The target is the Cyclic-phosphate processing Receiver domain-containing protein from Pseudomonas.

Target sequence: MKVFLDDERPTPDGWIRAYWLDEVISLLLTGSVRLLSLDHDLGDDQRGTGYDVILWIEREVALNGFSPPTILIHSANPAAAQRMNAGVESVLRLVSESAKNLEVINERNGLWR

Starting minibinder sequence: QNDLELFEDFIDAVKSGNSVKITRFVFKFQEDPEFVKLFEQLIDAHDAGDEEEFEKTVEKLKKQYFKLVKKMRSQ

Backbone model:
């Protein structure tokens, strides 16, 4: 499943369009999202932005071991894109640290289950 | 050369479904529309099990990757 979060741009062929934060979260919770492409500005900041999706993912990785999809940013707003890129980097670091720690433990013990 | 090894590591990440490695690699080039288009085609071919299309797309994406790497080094 490929999810495109945008309120204006044409949806690319083969992608599922989402307009709001809650729609993206519902799709992510299915576990079937392979690619996630995010705009920031969705027309109503009180209802959330693409950045709020990244914060949700970060929380789920930290709290529940959520495995994020591949994440792309397609915002034309350079400041928003920069903030979102930093947020995704934080997500990737968190996931990488957890995976690295597990690999080290398994190698030291010689156990593979 | 290291650039080719980085590209091949990315292709291995696509084959294994390592979203962290994929995202890190793609982030460097995601502002290039042709790179993103070829990347989407690569993922689609992989998910469909279309090995012929996958290998064709790898070659196209490799050419675009080296073009972009050269551009970045001129800075």

All structures and changes in binding described here come from computation, not from experiment.

## Variant 1: Q30T

The binder's Gln30, in the loop after helix 2, hydrogen-bonds to the target's Asn85 and to the backbone of its Ile73. With the swap Q30T, the variant scores below the starting design, which remains the reference. Threonine only grazes target Leu72 and Ile73, and binder Phe27 loses contact with Asn85. The shorter side chain probably cannot reach glutamine's partners.

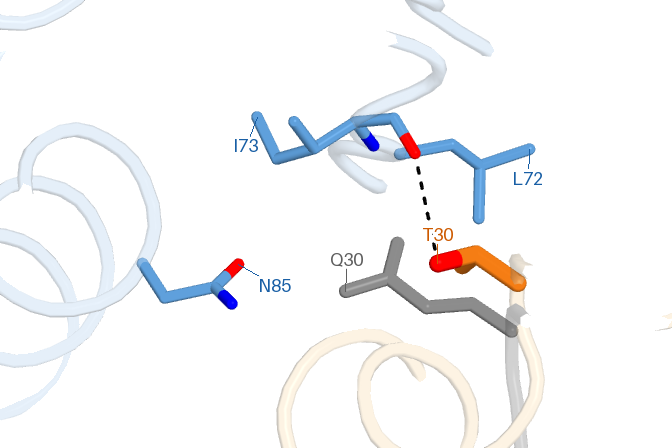
Q30T beside target Leu72, Ile73 and Asn85, with the old side chain in gray, the new one in orange and target residues in blue. The close-ups each come from a single predicted structure, whose polar contacts are dashed; the text follows the consensus of the predictions, so the two can differ.

## Variant 2: T23I

Thr23, on binder helix 2, rests against target Ile71 and Leu92 and hydrogen-bonds to the Ile71 backbone. T23I scores below the reference. Isoleucine touches target Thr70 and Leu92 but has no hydroxyl to offer the backbone, and the binder's Ser19 and Ile22 lose their contacts too. Added nonpolar bulk seems a poor substitute for a well-placed hydrogen bond.

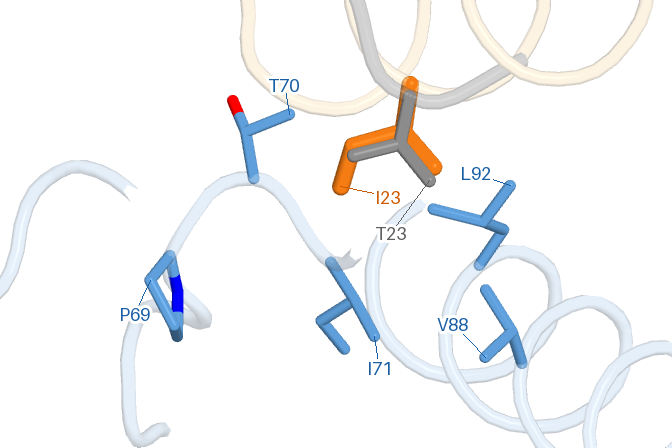
T23I with target Thr70, Ile71 and Leu92.

## Variant 3: D44E

On binder helix 3, Asp44 forms a salt bridge with target Lys2. Lengthening it with D44E gives a variant that scores below the reference. Glutamate makes the same bridge, so the contacts do not explain the drop.

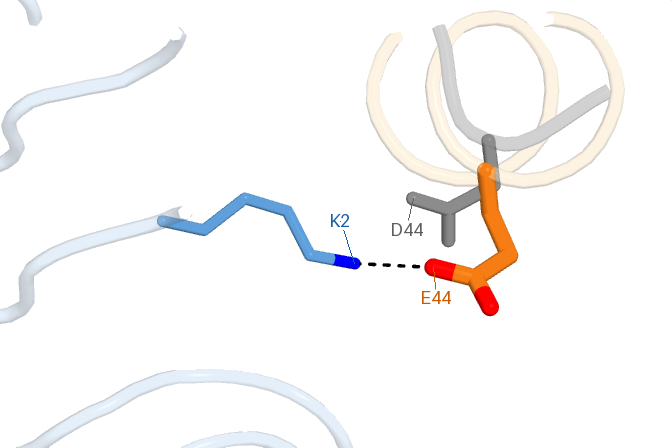
D44E next to target Lys2.

## Variant 4: F27M

The ring of Phe27, on binder helix 2, lies against target Ile73, Asn85 and Val88. F27M scores above the starting design and becomes the reference. Methionine keeps the contacts with Asn85 and Val88 and gives up Ile73. A flexible chain may settle against this target helix more easily than a rigid ring.

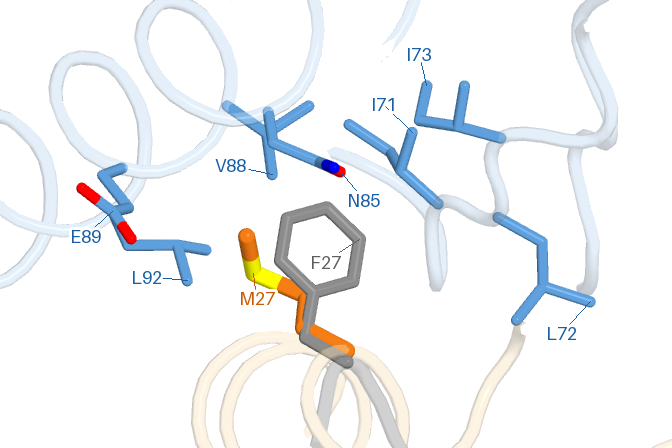
F27M among target residues including Ile73, Asn85 and Val88.

## Variant 5: S74A

S74A removes a hydroxyl from binder helix 4, where Ser74 has no lasting contact with the target. The variant scores about level with the reference and is not kept. Alanine also stays clear of the target, which probably explains the indifference.

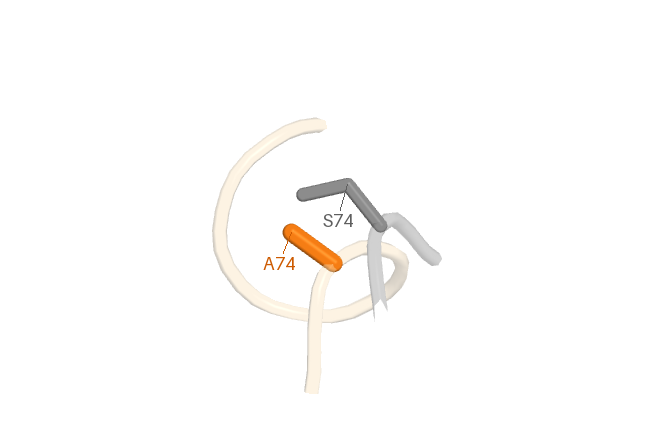
S74A, with no target residue near enough to be drawn.

## Variant 6: F39W

Phe39, on binder helix 3, sits against the target's strand residues Leu35 and Thr70. F39W scores far below the reference. The variant cannot be placed reliably on the target, so its contacts are unknown. One possibility is that the larger indole does not fit the space the phenyl ring occupies.

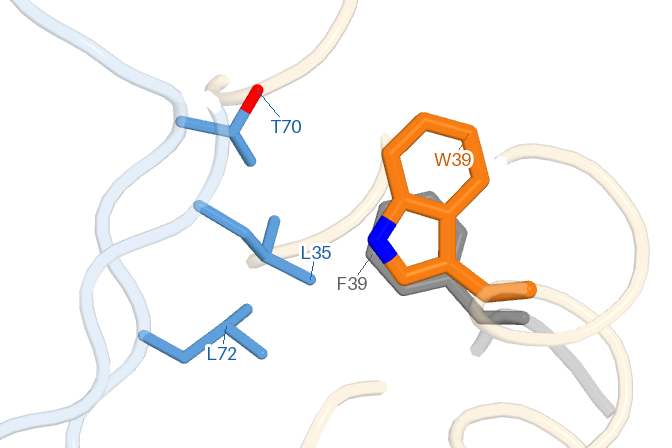
F39W with target Leu35, Thr70 and Leu72.

## Variant 7: E40K

E40K reverses a charge on binder helix 3, where Glu40 leans on target Trp15 and hydrogen-bonds to it. The result is roughly a tie, and the reference stands. Lysine still touches Trp15 but loses the bond. Target Thr70 exchanges binder Phe39 for binder Ser19, while Phe39 picks up target Leu72. Glutamate's hydrogen bond may be worth little, or these shifts may offset its loss.

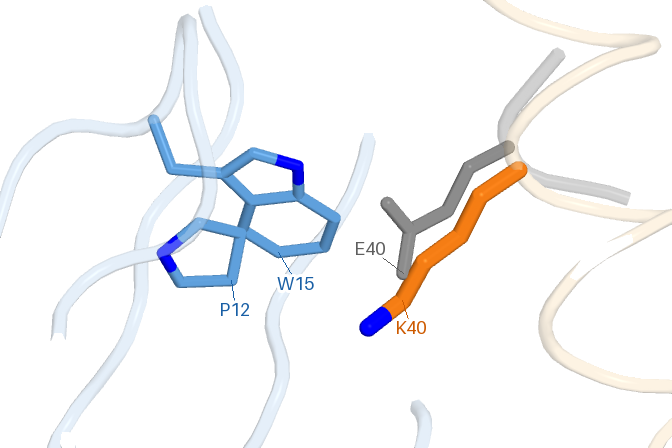
E40K near target Pro12 and Trp15.

## Variant 8: S19R

Ser19, on binder helix 2, touches Pro69 in a target loop. S19R scores about even with the reference and is left behind. Arginine comes near the like charge of target Arg34, and binder Ile22 and Thr23 lose their hold on target Thr70 and Ile71. Binder Glu40 gains a salt bridge to target Lys2, which may compensate.

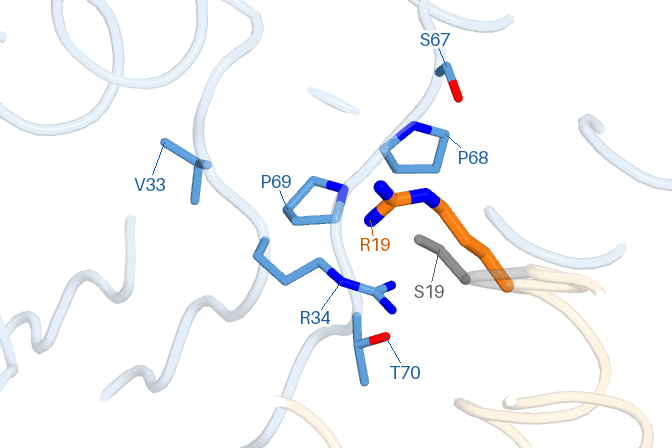
S19R with target Arg34, Pro68, Pro69 and Thr70.

## Variant 9: D47Y

Asp47, on binder helix 3, pairs its charge with target Arg34. With D47Y, the design scores far below the reference. No dependable bound arrangement emerges for it. Tyrosine cannot form the salt bridge, a likely cause, although its bulk could also contribute.

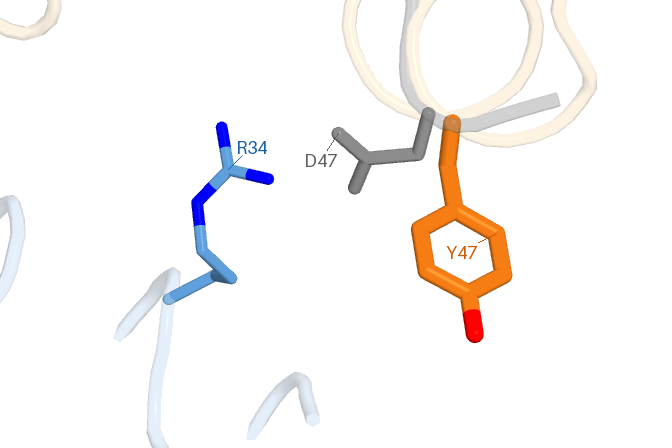
D47Y laid onto the earlier design's pose, beside target Arg34.

## Variant 10: M27Q

The binder's Met27 contacts target Asn85 and Val88, and M27Q substitutes a polar chain of similar length. The variant scores on a par with the reference, so methionine stays. Glutamine trades the packing for a hydrogen bond to the Asn85 backbone. Taken with F27M, this suggests that a slim, flexible shape matters more here than hydrophobicity.

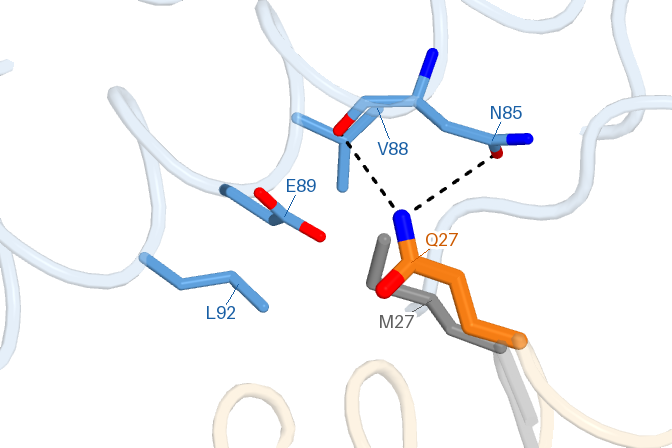
M27Q facing target Asn85, Val88, Glu89 and Leu92.

## Variant 11: E40D

E40D shortens the binder's Glu40, which touches and hydrogen-bonds to target Trp15. This variant scores far above the reference and replaces it, carrying F27M/E40D. Aspartate retains the Trp15 interactions and adds a salt bridge to target Lys2. Binder Phe39 also gains contact with target Leu72, and binder Asp47 settles against target Arg34. The shorter acid plausibly holds its carboxylate where it can serve Lys2 and Trp15 together, helping helix 3 to seat.

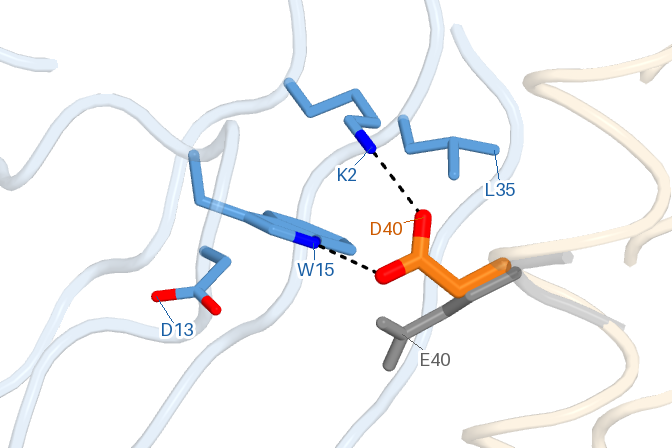
E40D with target Lys2, Asp13, Trp15 and Leu35.

## Variant 12: R24H

In the reference, Arg24 of binder helix 2 lies against target Leu92. R24H scores much the same and is not adopted. Histidine preserves that contact, though binder Asp47 sits less snugly against target Arg34. Covering Leu92 apparently does not require arginine's length or charge.

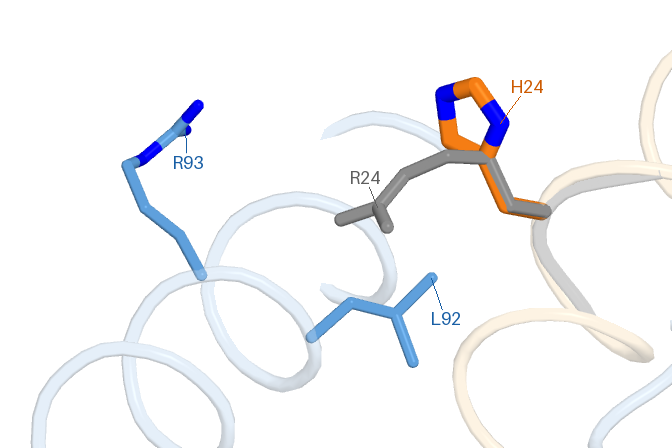
R24H beside target Leu92 and Arg93.

## Variant 13: E31Q

E31Q neutralizes Glu31, a binder loop residue with no consistent target partner. The variant scores about level, leaving the reference unchanged. Glutamine hydrogen-bonds to the backbone of target Ile73, while binder Asp47 loses its packing against target Arg34. The new bond may do little more than replace one to water.

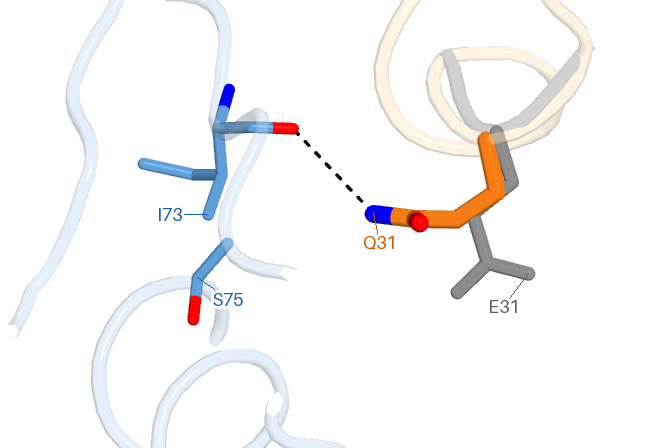
E31Q near target Ile73 and Ser75.

## Variant 14: F39W

F39W now enters the F27M/E40D reference, in which binder Phe39 contacts target Leu35, Thr70 and Leu72. The variant scores far below that reference. Tryptophan makes only glancing contact with these residues, and binder Asp47 no longer nestles against target Arg34. The larger ring seems unable to lie properly on the strands.

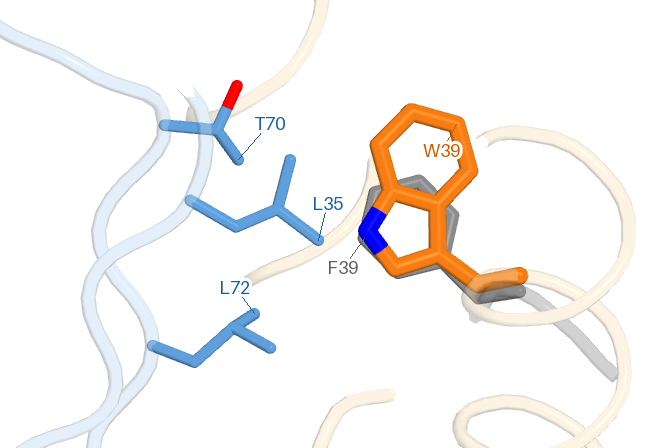
F39W beside target Leu35, Thr70 and Leu72.

## Variant 15: H46F

His46, on binder helix 3, just brushes target Arg34. H46F scores alongside the reference and is not carried forward. Phenylalanine is similarly peripheral, and binder Asp47 loses its packing against Arg34. The position is probably too near the rim for this change of ring to matter.

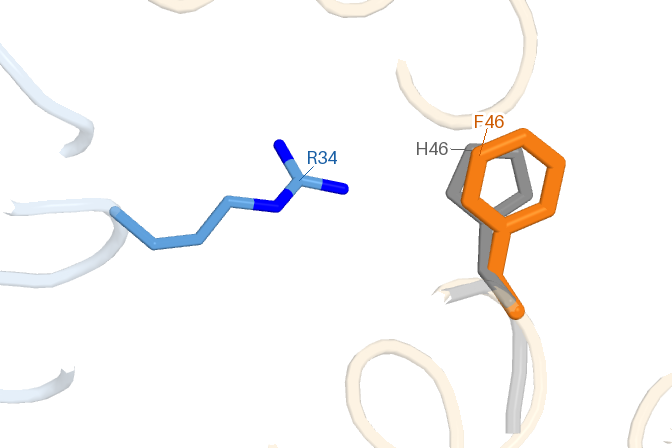
H46F next to target Arg34.

## Variant 16: Q30I

The binder's Gln30 rests on target Ile73 and hydrogen-bonds to its backbone and to target Asn85. Q30I yields a variant that scores far below the reference. Isoleucine contacts target Leu72 instead, and binder Phe39 loses target Thr70. A salt bridge gained between binder Arg24 and target Glu89 does not rescue the design. As with threonine, a short, branched residue appears unable to replace the long amide.

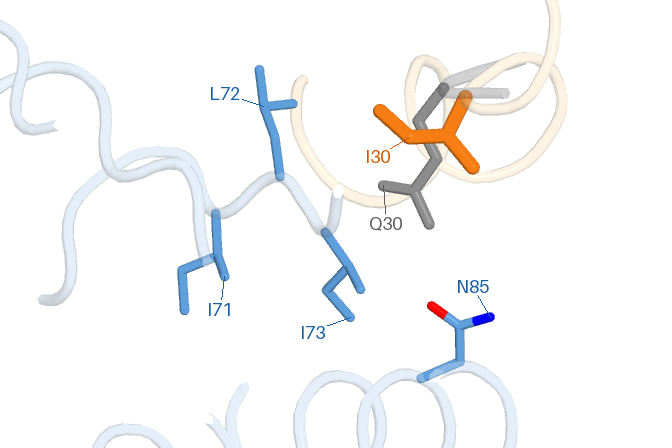
Q30I with target Ile71, Leu72, Ile73 and Asn85.

## Variant 17: F39Y

F39Y adds a hydroxyl to the binder ring that covers target Leu35, Thr70 and Leu72. It scores far below the reference. Tyrosine keeps Leu35 and Thr70 but loses Leu72, and binder Ile43 and Asp47 lose packing against target Leu35 and Arg34, respectively. Together with the tryptophan variants, this suggests a close-fitting, largely nonpolar site that tolerates little extra size or polarity.

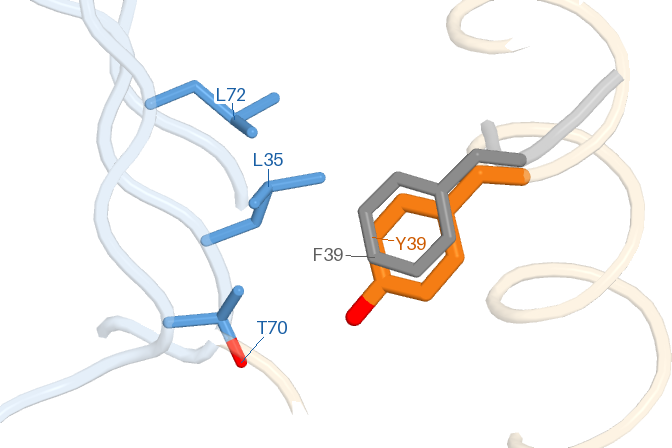
F39Y against target Leu35, Thr70 and Leu72.

## Variant 18: I22Q

Ile22, on binder helix 2, leans against target Thr70. The I22Q variant scores above the reference and takes its place. Glutamine maintains the contact and adds a hydrogen bond to Thr70. The gain probably comes from giving a polar neighbor a partner without sacrificing packing.

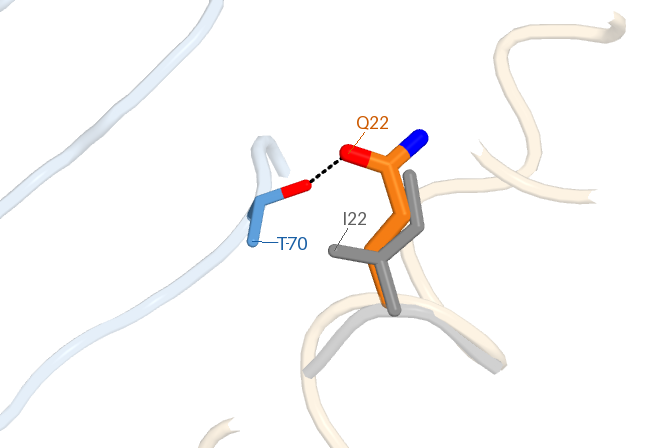
I22Q beside target Thr70.

## Variant 19: D40W

The binder's Asp40 forms a salt bridge with target Lys2 while touching and hydrogen-bonding to target Trp15. D40W scores far below the reference. Tryptophan lies against target Pro12 and Trp15, but the polar interactions are gone. Aromatic contact seems unable to repay the loss of a well-positioned carboxylate.

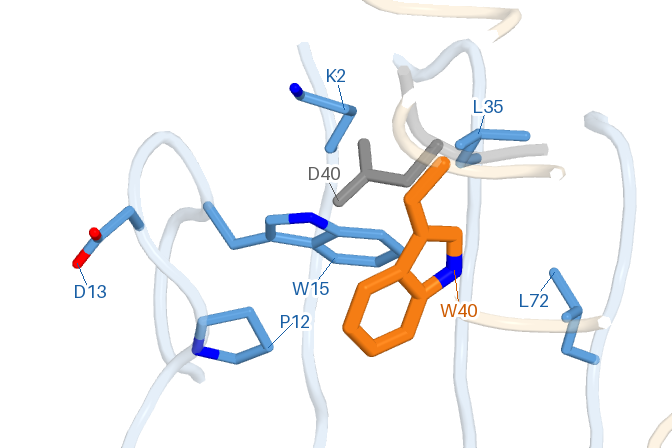
D40W among target residues including Lys2, Pro12 and Trp15.

## The resulting design

The best design carries I22Q/F27M/E40D. It scores far above the starting design, and its interface is predicted with confidence.

Final sequence: QNDLELFEDFIDAVKSGNSVKQTRFVMKFQEDPEFVKLFDQLIDAHDAGDEEEFEKTVEKLKKQYFKLVKKMRSQ

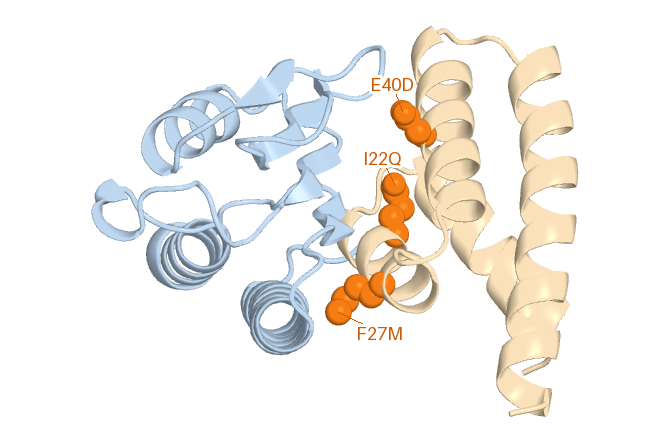
The whole final complex, with the target in pale blue, the binder in pale orange and the side chains changed by I22Q/F27M/E40D as orange spheres.

## What the target wants

On binder helix 3, the predictions favor a nonpolar patch bordered by short acids. Binder Phe39 and Ile43 cover target Leu35, with Phe39 also reaching target Thr70. Aspartate is preferred at binder position 40, where it engages target Lys2 and Trp15, and at position 44, which also pairs with Lys2. Binder Asp47 supplies the countercharge for target Arg34.

On helix 2 and the following loop, they favor hydrogen bonds to the target's strand: binder Gln22 to Thr70, binder Thr23 to the Ile71 backbone, and binder Gln30 to the Ile73 backbone as well as to Asn85 in the neighboring target helix. Against that helix, binder position 27 suits a flexible methionine or glutamine, while binder Val20, never varied, covers target Leu92 and Val95.

For predicted binding, the changes to avoid are enlarging the binder's Phe39, lengthening its Asp40 or Asp44, putting aromatics in place of its Asp40 or Asp47, and giving up the hydrogen bonds of its Thr23 or Gln30. The swaps tried at binder positions 19, 24, 31, 46 and 74 make little computed difference.